# Shaping a minibinder for an iron-only hydrogenase system regulator

The target, a bacterial iron-only hydrogenase system regulator or one domain of it: MNRRIGVIGIVIEEPRLVSEKVNAIISQHGDIVLGRMGIPRPEYQVGVVSLIIEGTTDEIGSLTGRLGNIPGVTVKSALTTKTLQKEQDHD

The starting minibinder, 93 residues long: QELKVLGYVTIKVPKSKDDNDEAVKLVKKLLKKAKGSKGEAKKVAKRIDPGSFAPVKEDVPSIVIPLSDKLAVLVQVDEKPKAYLVTIVLLKL

In silico complex, binder last:
Amino acid sequence: MNRRIGVIGIVIEEPRLVSEKVNAIISQHGDIVLGRMGIPRPEYQVGVVSLIIEGTTDEIGSLTGRLGNIPGVTVKSALTTKTLQKEQDHD
Amino acid sequence: QELKVLGYVTIKVPKSKDDNDEAVKLVKKLLKKAKGSKGEAKKVAKRIDPGSFAPVKEDVPSIVIPLSDKLAVLVQVDEKPKAYLVTIVLLKL
Repeated sequence: MNRRIGVIGIVIEEPRLVSEKVNAIISQHGDIVLGRMGIPRPEYQVGVVSLIIEGTTDEIGSLTGRLGNIPGVTVKSALTTKTLQKEQDHD
Repeated sequence: QELKVLGYVTIKVPKSKDDNDEAVKLVKKLLKKAKGSKGEAKKVAKRIDPGSFAPVKEDVPSIVIPLSDKLAVLVQVDEKPKAYLVTIVLLKL
């Protein structure tokens, strides 16, 4: 299984215009989201969201691609480069 | 009158096959308490600024915990088939 784990950083300009769409996309990918943190910055009309994710390259690409298609939304990721595996039995 | 969100976190707590999973036991207890107090928390959830992106739903069991005259925490437990989503929102009153 080609699963990767990491973080997705999301910066949202003019968040009142796009908030429902952004939240809907994240909710549709809920299976790969382990955790989420957000800090609103309304004085700058900006929202900042971080996602902790674990999923396949295709699932992660779908999430980042759909979010990045929204005007005013910037998405960057930092992911493991190795295939995730359980700790092995000791011999 | 919208409440200011200072920040929030959601953590997925997977459901466990093991009856002894302490985290799952505590989340179930929290969910039970939240189901008993939905009226107060629903009022708070309605006042959250939607521009905060806080993933708060009005119909999800929630508890409001006052920390002081100026600060409160909303805790929401959303039960999914394989996990509980626990959301904690820090609010300025």

The site centers on a target strand running from L34 to P40, with helical residues alongside. The binder's first strand pairs with it through backbone hydrogen bonds from Y8, T10 and K12. A binder loop sets F53 among the target's I12, P15, V18, S19 and V22, while binder E2 and D49 form salt bridges with target R16.

Every structure and binding effect here comes from computational prediction rather than measurement. Each mutant makes one or more swaps in the baseline, the best binder design so far, and is compared with it.

## 1. L6->M

Is L6->M a gain, a loss or neutral for binding? A predicted loss. Leucine and methionine both only graze the target's I39 and P40 from the first strand, so the contacts don't explain the drop.

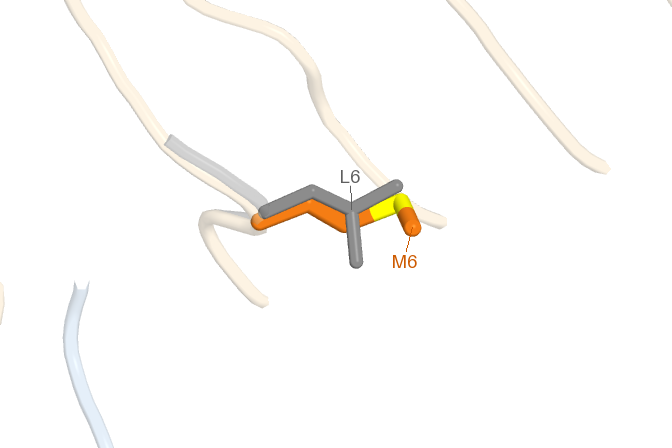
L6->M, with the old side chain gray and the new one orange; target residues, blue in close-ups, are too distant to appear here. Each close-up shows one of several predicted models, with close polar atoms joined by dashes; only those that persist from model to model count as bonds in the text.

## 2. V5->A + L6->G

Does V5->A + L6->G make a better binder? No, a far worse one is predicted. Binder V5 rests against target P40, which the shorter alanine hardly reaches. Glycine keeps only glancing contacts and may loosen the first strand, so either swap could be responsible.

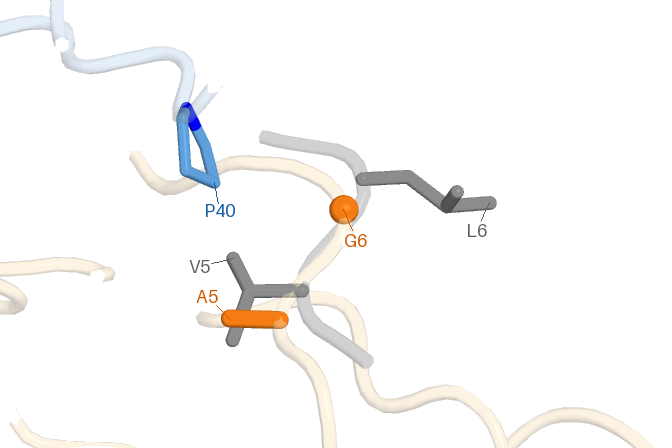
V5->A + L6->G beside target P40.

## 3. L6->W + K12->W

Does L6->W + K12->W disrupt association with the target? Yes, severely, in the model. Binder K12 hydrogen-bonds to the backbone of target G30, D31 and V33 and pairs with target L34. W12 gives all that up to lean on target G30, while W6 gains nothing from its bulk. The lost bonds are a likely cause.

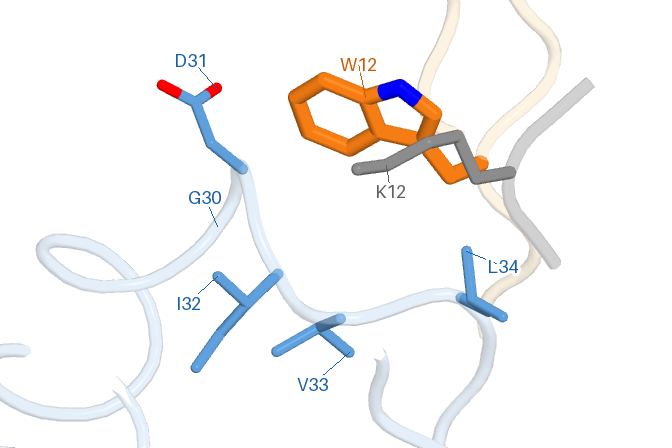
K12->W with target G30 through L34.

## 4. E2->V + K12->Y

Which binds more tightly, E2->V + K12->Y or the baseline? The baseline, by prediction. Binder Y12 keeps the pairing with target L34 and lies along V33 to G35, but loses lysine's other hydrogen bonds. V2 gives up the salt bridge to target R16, and binder F53 trades target V18 and V22 for G47. Any of these changes could matter.

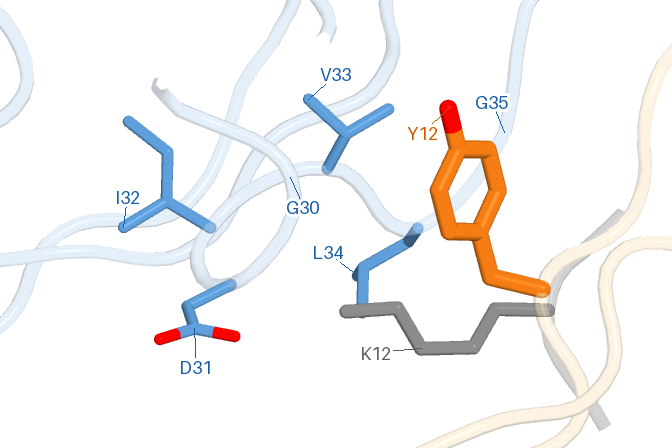
K12->Y with target G30 through G35.

## 5. K17->D + F53->V

What should K17->D + F53->V do to binding strength? It is expected to strengthen it, and this mutant becomes the baseline. V53 lets go of target P15 and V18 but keeps I12, S19, V22 and a backbone hydrogen bond to R36. A compact hydrophobic side chain may fit this patch more easily than a ring. Binder position 17 has no stable target contact either way, though it may contribute indirectly.

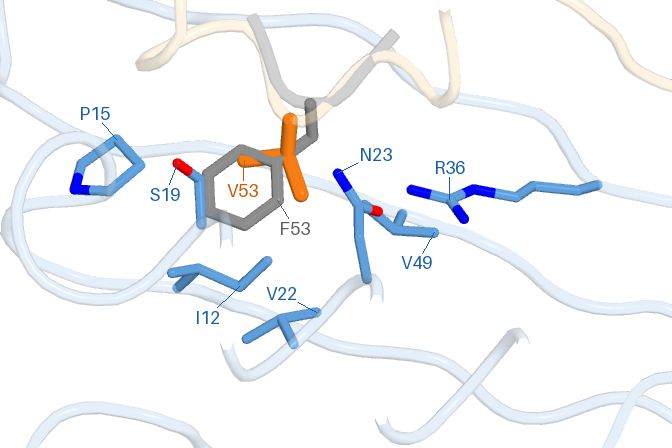
F53->V among target I12, P15, S19, V22 and R36.

## 6. D49->W + S52->L

Does D49->W + S52->L count as a gain, a loss or neutral? The computed result is a loss. Binder W49 trades the salt bridge for packing against target P15, R16, P40 and P42, while L52 sits on target P40 as serine does. Two bulkier, greasier residues may suit this loop poorly despite the added contact.

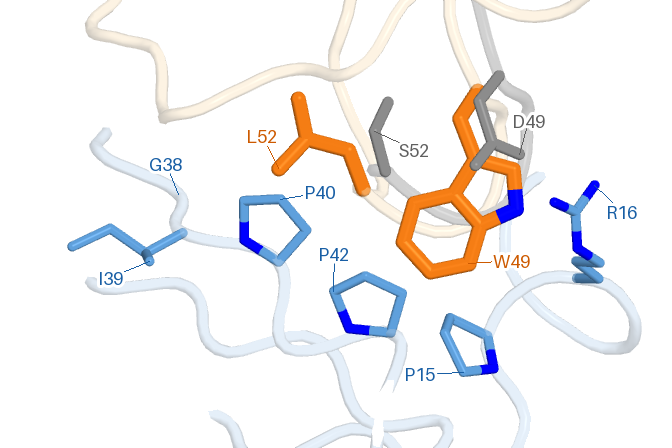
D49->W + S52->L near target P15, R16, P40 and P42.

## 7. Y8->R

Does Y8->R improve the binder? No, predicted binding is far worse. Binder Y8 lies across target R36, M37 and G38 and hydrogen-bonds to R36. Arginine would bring a positive charge next to that target arginine, so repulsion is plausible, but the mutant has no reliable pose to inspect.

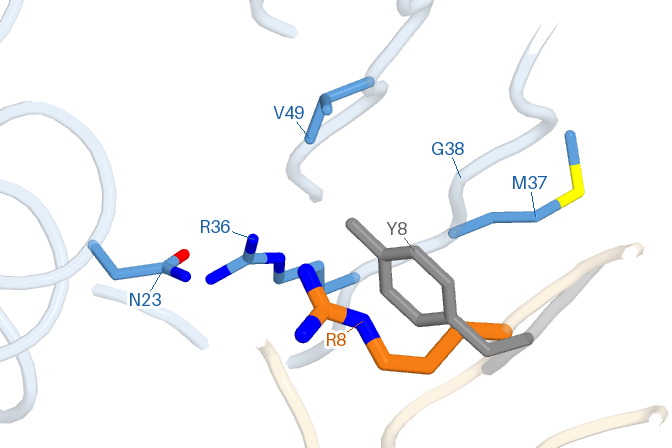
Y8->R overlaid on the baseline pose, with target R36, M37 and G38.

## 8. V5->I

Does V5->I disturb association? No, modelled association is about the same, and the baseline keeps valine. Both branched side chains rest on target P40, and the extra carbon appears to add little.

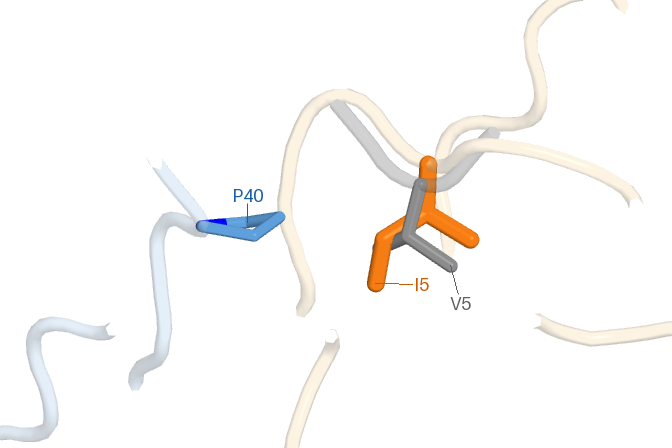
V5->I beside target P40.

## 9. K43->E

Which holds the target more tightly, K43->E or the baseline? The mutant is predicted to, and it becomes the new baseline. Neither residue makes lasting target contact from the binder's second helix, so the contacts offer no explanation. The charge reversal might act through the fold or longer-range electrostatics.

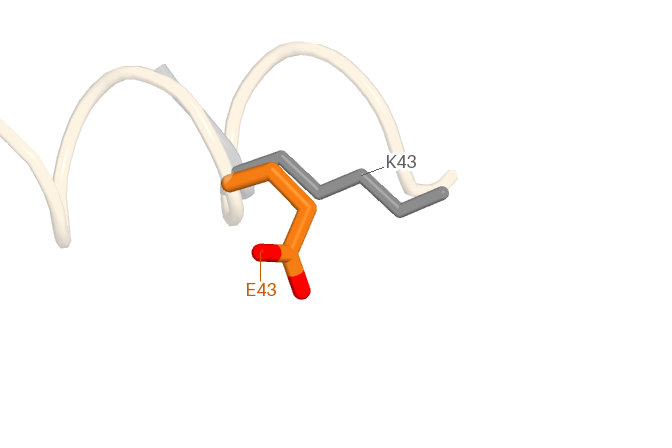
K43->E, with no target residue near enough to draw.

## 10. V5->K + Y8->H + D49->S + A54->G

How should V5->K + Y8->H + D49->S + A54->G affect binding? It is expected to weaken it greatly, and no dependable pose emerges. The swaps replace the binder residues that meet target P40, R36 and R16, along with an alanine that brushes target N23. Their separate effects can't be untangled.

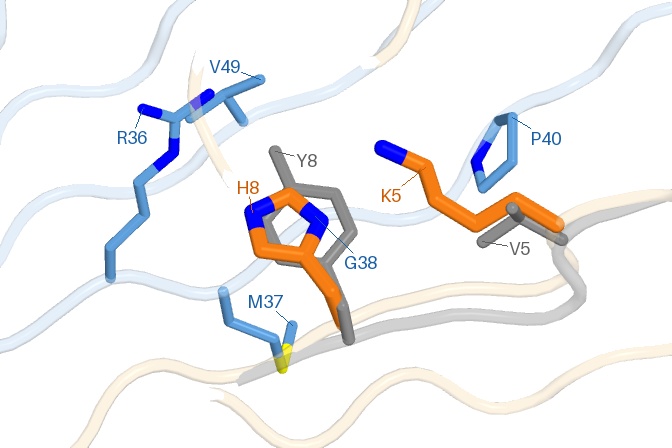
V5->K + Y8->H overlaid on the baseline pose, with target R36, M37, G38 and P40.

## 11. Y8->F + K12->I

Gain, loss or neutral for Y8->F + K12->I? A loss, the model says. Binder F8 preserves the ring packing and backbone pairing but lacks the hydroxyl to bond with target R36. Binder I12 still touches target L34 but loses lysine's hydrogen bonds. Binder V53 also gains target V49 and drops a bond to N23. Packing alone seems a poor substitute for these polar contacts.

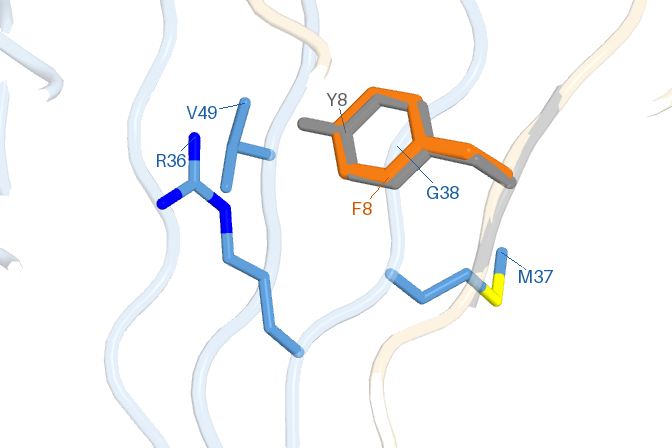
Y8->F with target R36, M37, G38 and V49.

## 12. K4->P + D49->P + K57->Y + L85->F

Is the binder better with K4->P + D49->P + K57->Y + L85->F? Yes, by prediction, and all four swaps join the baseline. F85 reaches from the fourth strand to target G30, Y57 brushes target N23, and binder V9 now meets target M37. P4, like the lysine it replaces, has no lasting target contact.

In exchange, P49 gives up the salt bridge to target R16, binder K12 loses its bonds to target G30 and V33, and binder V53 loses its bond to target N23. New packing and loops stiffened by proline may outweigh this, but no single swap can take the credit.

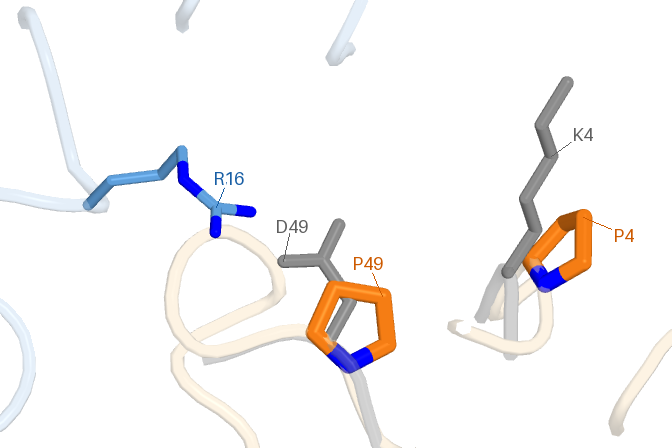
K4->P + D49->P with target R16.

## 13. V53->L

Does V53->L disrupt association? No, computed association is about level, so valine stays. Leucine additionally reaches target P15 and G47, and its backbone bonds to target N23 as binder A54 loses that partner. The patch seems to accept either aliphatic residue.

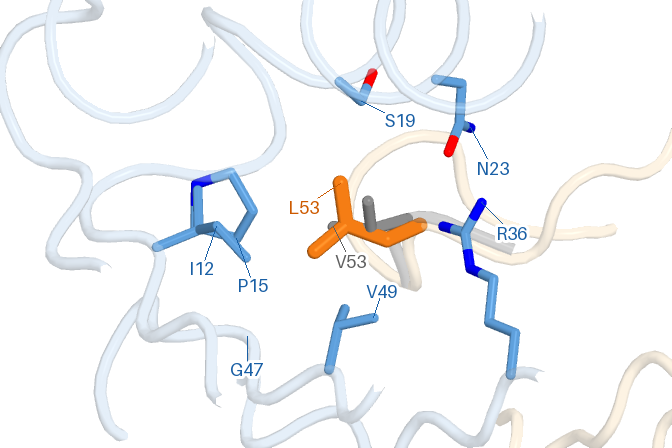
V53->L among target I12, P15, S19, N23, G47 and V49.

## 14. E2->F + Y8->D + V53->Q + P55->M

Which binds more tightly, E2->F + Y8->D + V53->Q + P55->M or the baseline? The baseline, by a wide predicted margin, and the mutant can't be placed with confidence. It removes the acid facing target R16, replaces both rings lying on target R36, and offers the hydrophobic patch a polar glutamine. Each could hurt.

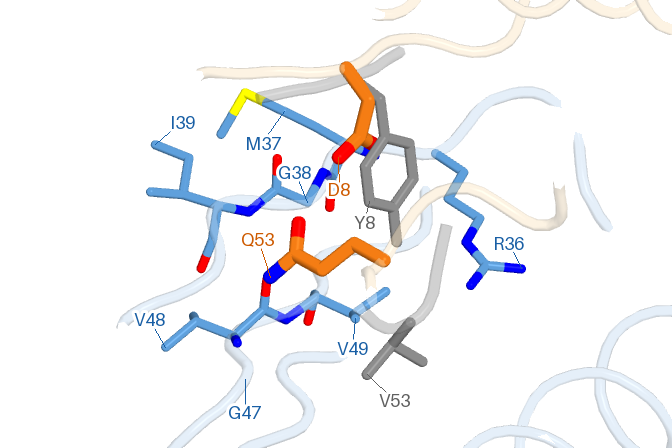
Y8->D + V53->Q overlaid on the baseline pose, with target R36 through I39 and G47 through V49.

## 15. Y8->K + A54->E

What would Y8->K + A54->E do to binding? It is predicted to weaken it sharply. Binder K8 keeps the backbone pairing with target G38 but puts a like charge beside R36, a probable source of repulsion. E54 leaves target N23 for G38. The pose shifts, separating binder E2, P50 and S52 from target R16, S19 and P40, respectively.

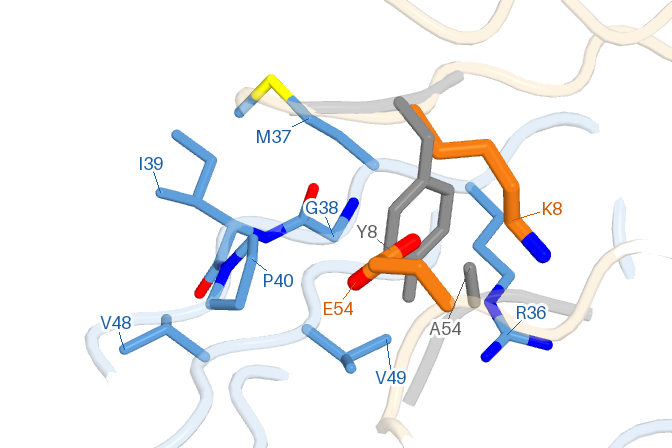
Y8->K + A54->E with target R36 through P40.

## 16. P55->Q

Is P55->Q a gain, a loss or neutral? A modelled loss. Binder P55 simply rests on target R36, whereas glutamine also hydrogen-bonds to it and to the backbone of target N23. However, binder Y8 and A54 lose their own bonds to those residues. The new bonds may merely displace existing ones, while the loop loses proline's rigidity.

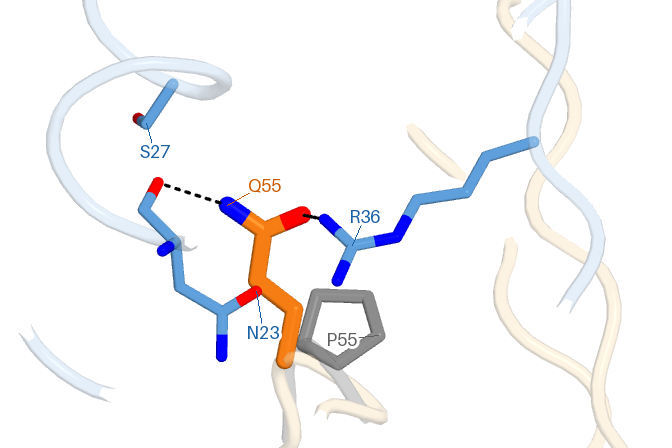
P55->Q with target N23, S27 and R36.

## 17. L6->A + P50->Q + V53->A + Y57->N

Does L6->A + P50->Q + V53->A + Y57->N make a better binder? No, a worse one is predicted. A53 makes backbone hydrogen bonds but no longer packs against target I12, S19, V22 and V49. Q50 adds a bond to target E20, N57 loses a light touch on target N23, and A6 stays peripheral. The vacated patch is a plausible cause, though it isn't tested alone.

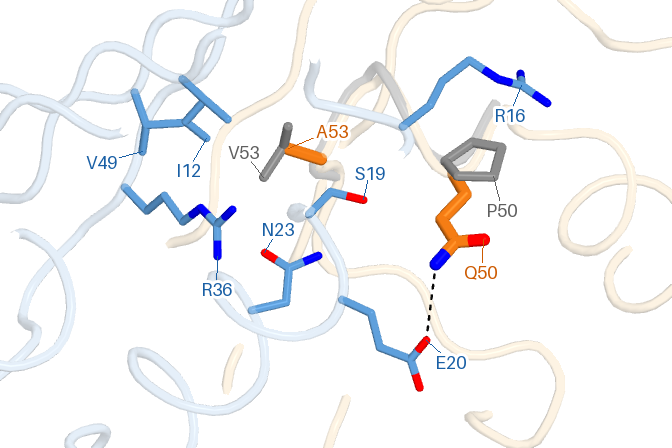
P50->Q + V53->A with target I12, S19, E20, N23 and V49.

## 18. V9->T + Y57->F

Does V9->T + Y57->F disrupt association? Yes, in the model. Binder T9 exchanges packing on target M37 for a hydrogen bond to the R36 backbone, and binder Y8 loses target M37 too. F57 slips away from target N23, while binder V53 gains a bond there. Uncovering the methionine may cost more than the new bonds return.

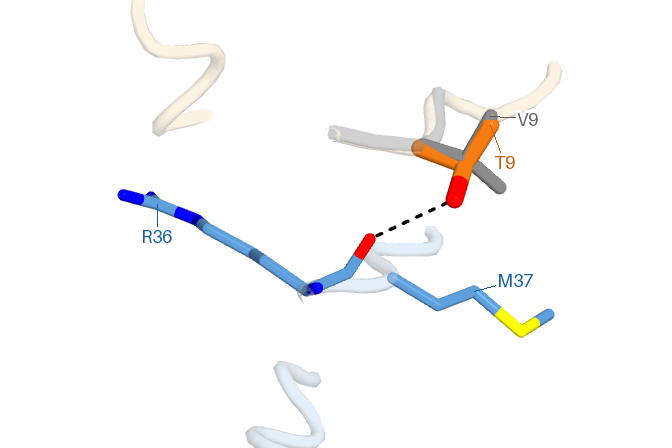
V9->T with target R36 and M37.

## 19. G7->L + P55->K + Y57->D + F85->Y

Which is the tighter binder, G7->L + P55->K + Y57->D + F85->Y or the baseline? The prediction favors the baseline. K55 leaves target R36 for N23, with which binder A54 and D57 lose contact. L7 only skims the target strand, and Y85 adds a hydrogen bond to the backbone of target G30. The disturbed loop may outweigh that bond.

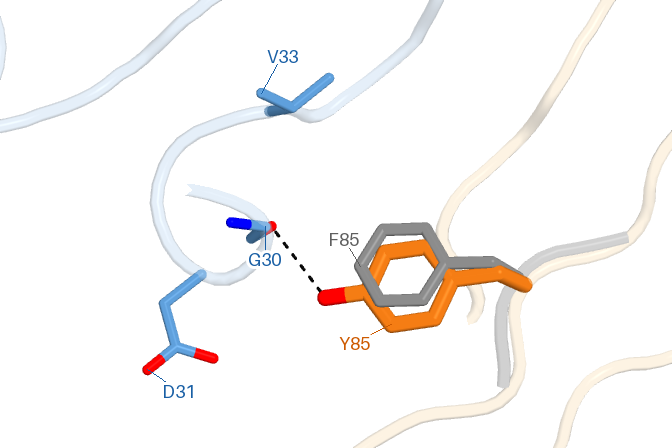
F85->Y with target G30, D31 and V33.

## What this target wants

The best design carries K4->P + K17->D + K43->E + D49->P + F53->V + K57->Y + L85->F. It is predicted to bind far better than the start, with a confidently modelled interface.

Its sequence: QELPVLGYVTIKVPKSDDDNDEAVKLVKKLLKKAKGSKGEAKEVAKRIPPGSVAPVYEDVPSIVIPLSDKLAVLVQVDEKPKAYFVTIVLLKL

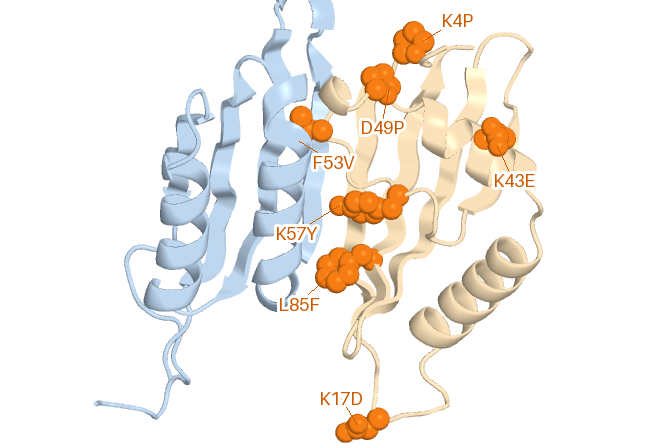
The final complex, with the target pale blue, the binder pale orange and side chains that differ from the start as orange spheres.

The predictions favor a binder strand whose positions 8, 10 and 12 pair with target G38, R36 and L34. Tyrosine suits binder position 8, offering target R36 both a ring and a hydroxyl, and every mutant with a charge there fares far worse. Lysine appears to suit position 12 by reaching the target backbone near D31, although it is only ever replaced alongside other swaps.

Around that strand, the models prefer moderate hydrophobic side chains on the binder: valine or isoleucine at 5 for target P40, valine at 9 for target M37, and valine or leucine at 53 for the patch around target I12. They also favor keeping binder L6, E2 opposite target R16, and P55 against target R36. Binder F85 on target G30 and the new loop prolines are supported only as part of a group, while E43 helps without direct contact.

The predictions argue against positive charge beside target R36 and, more tentatively, against shrinking binder positions 5 or 53 to alanine. They also discourage adding hydrogen bonds at the expense of contacts already in place.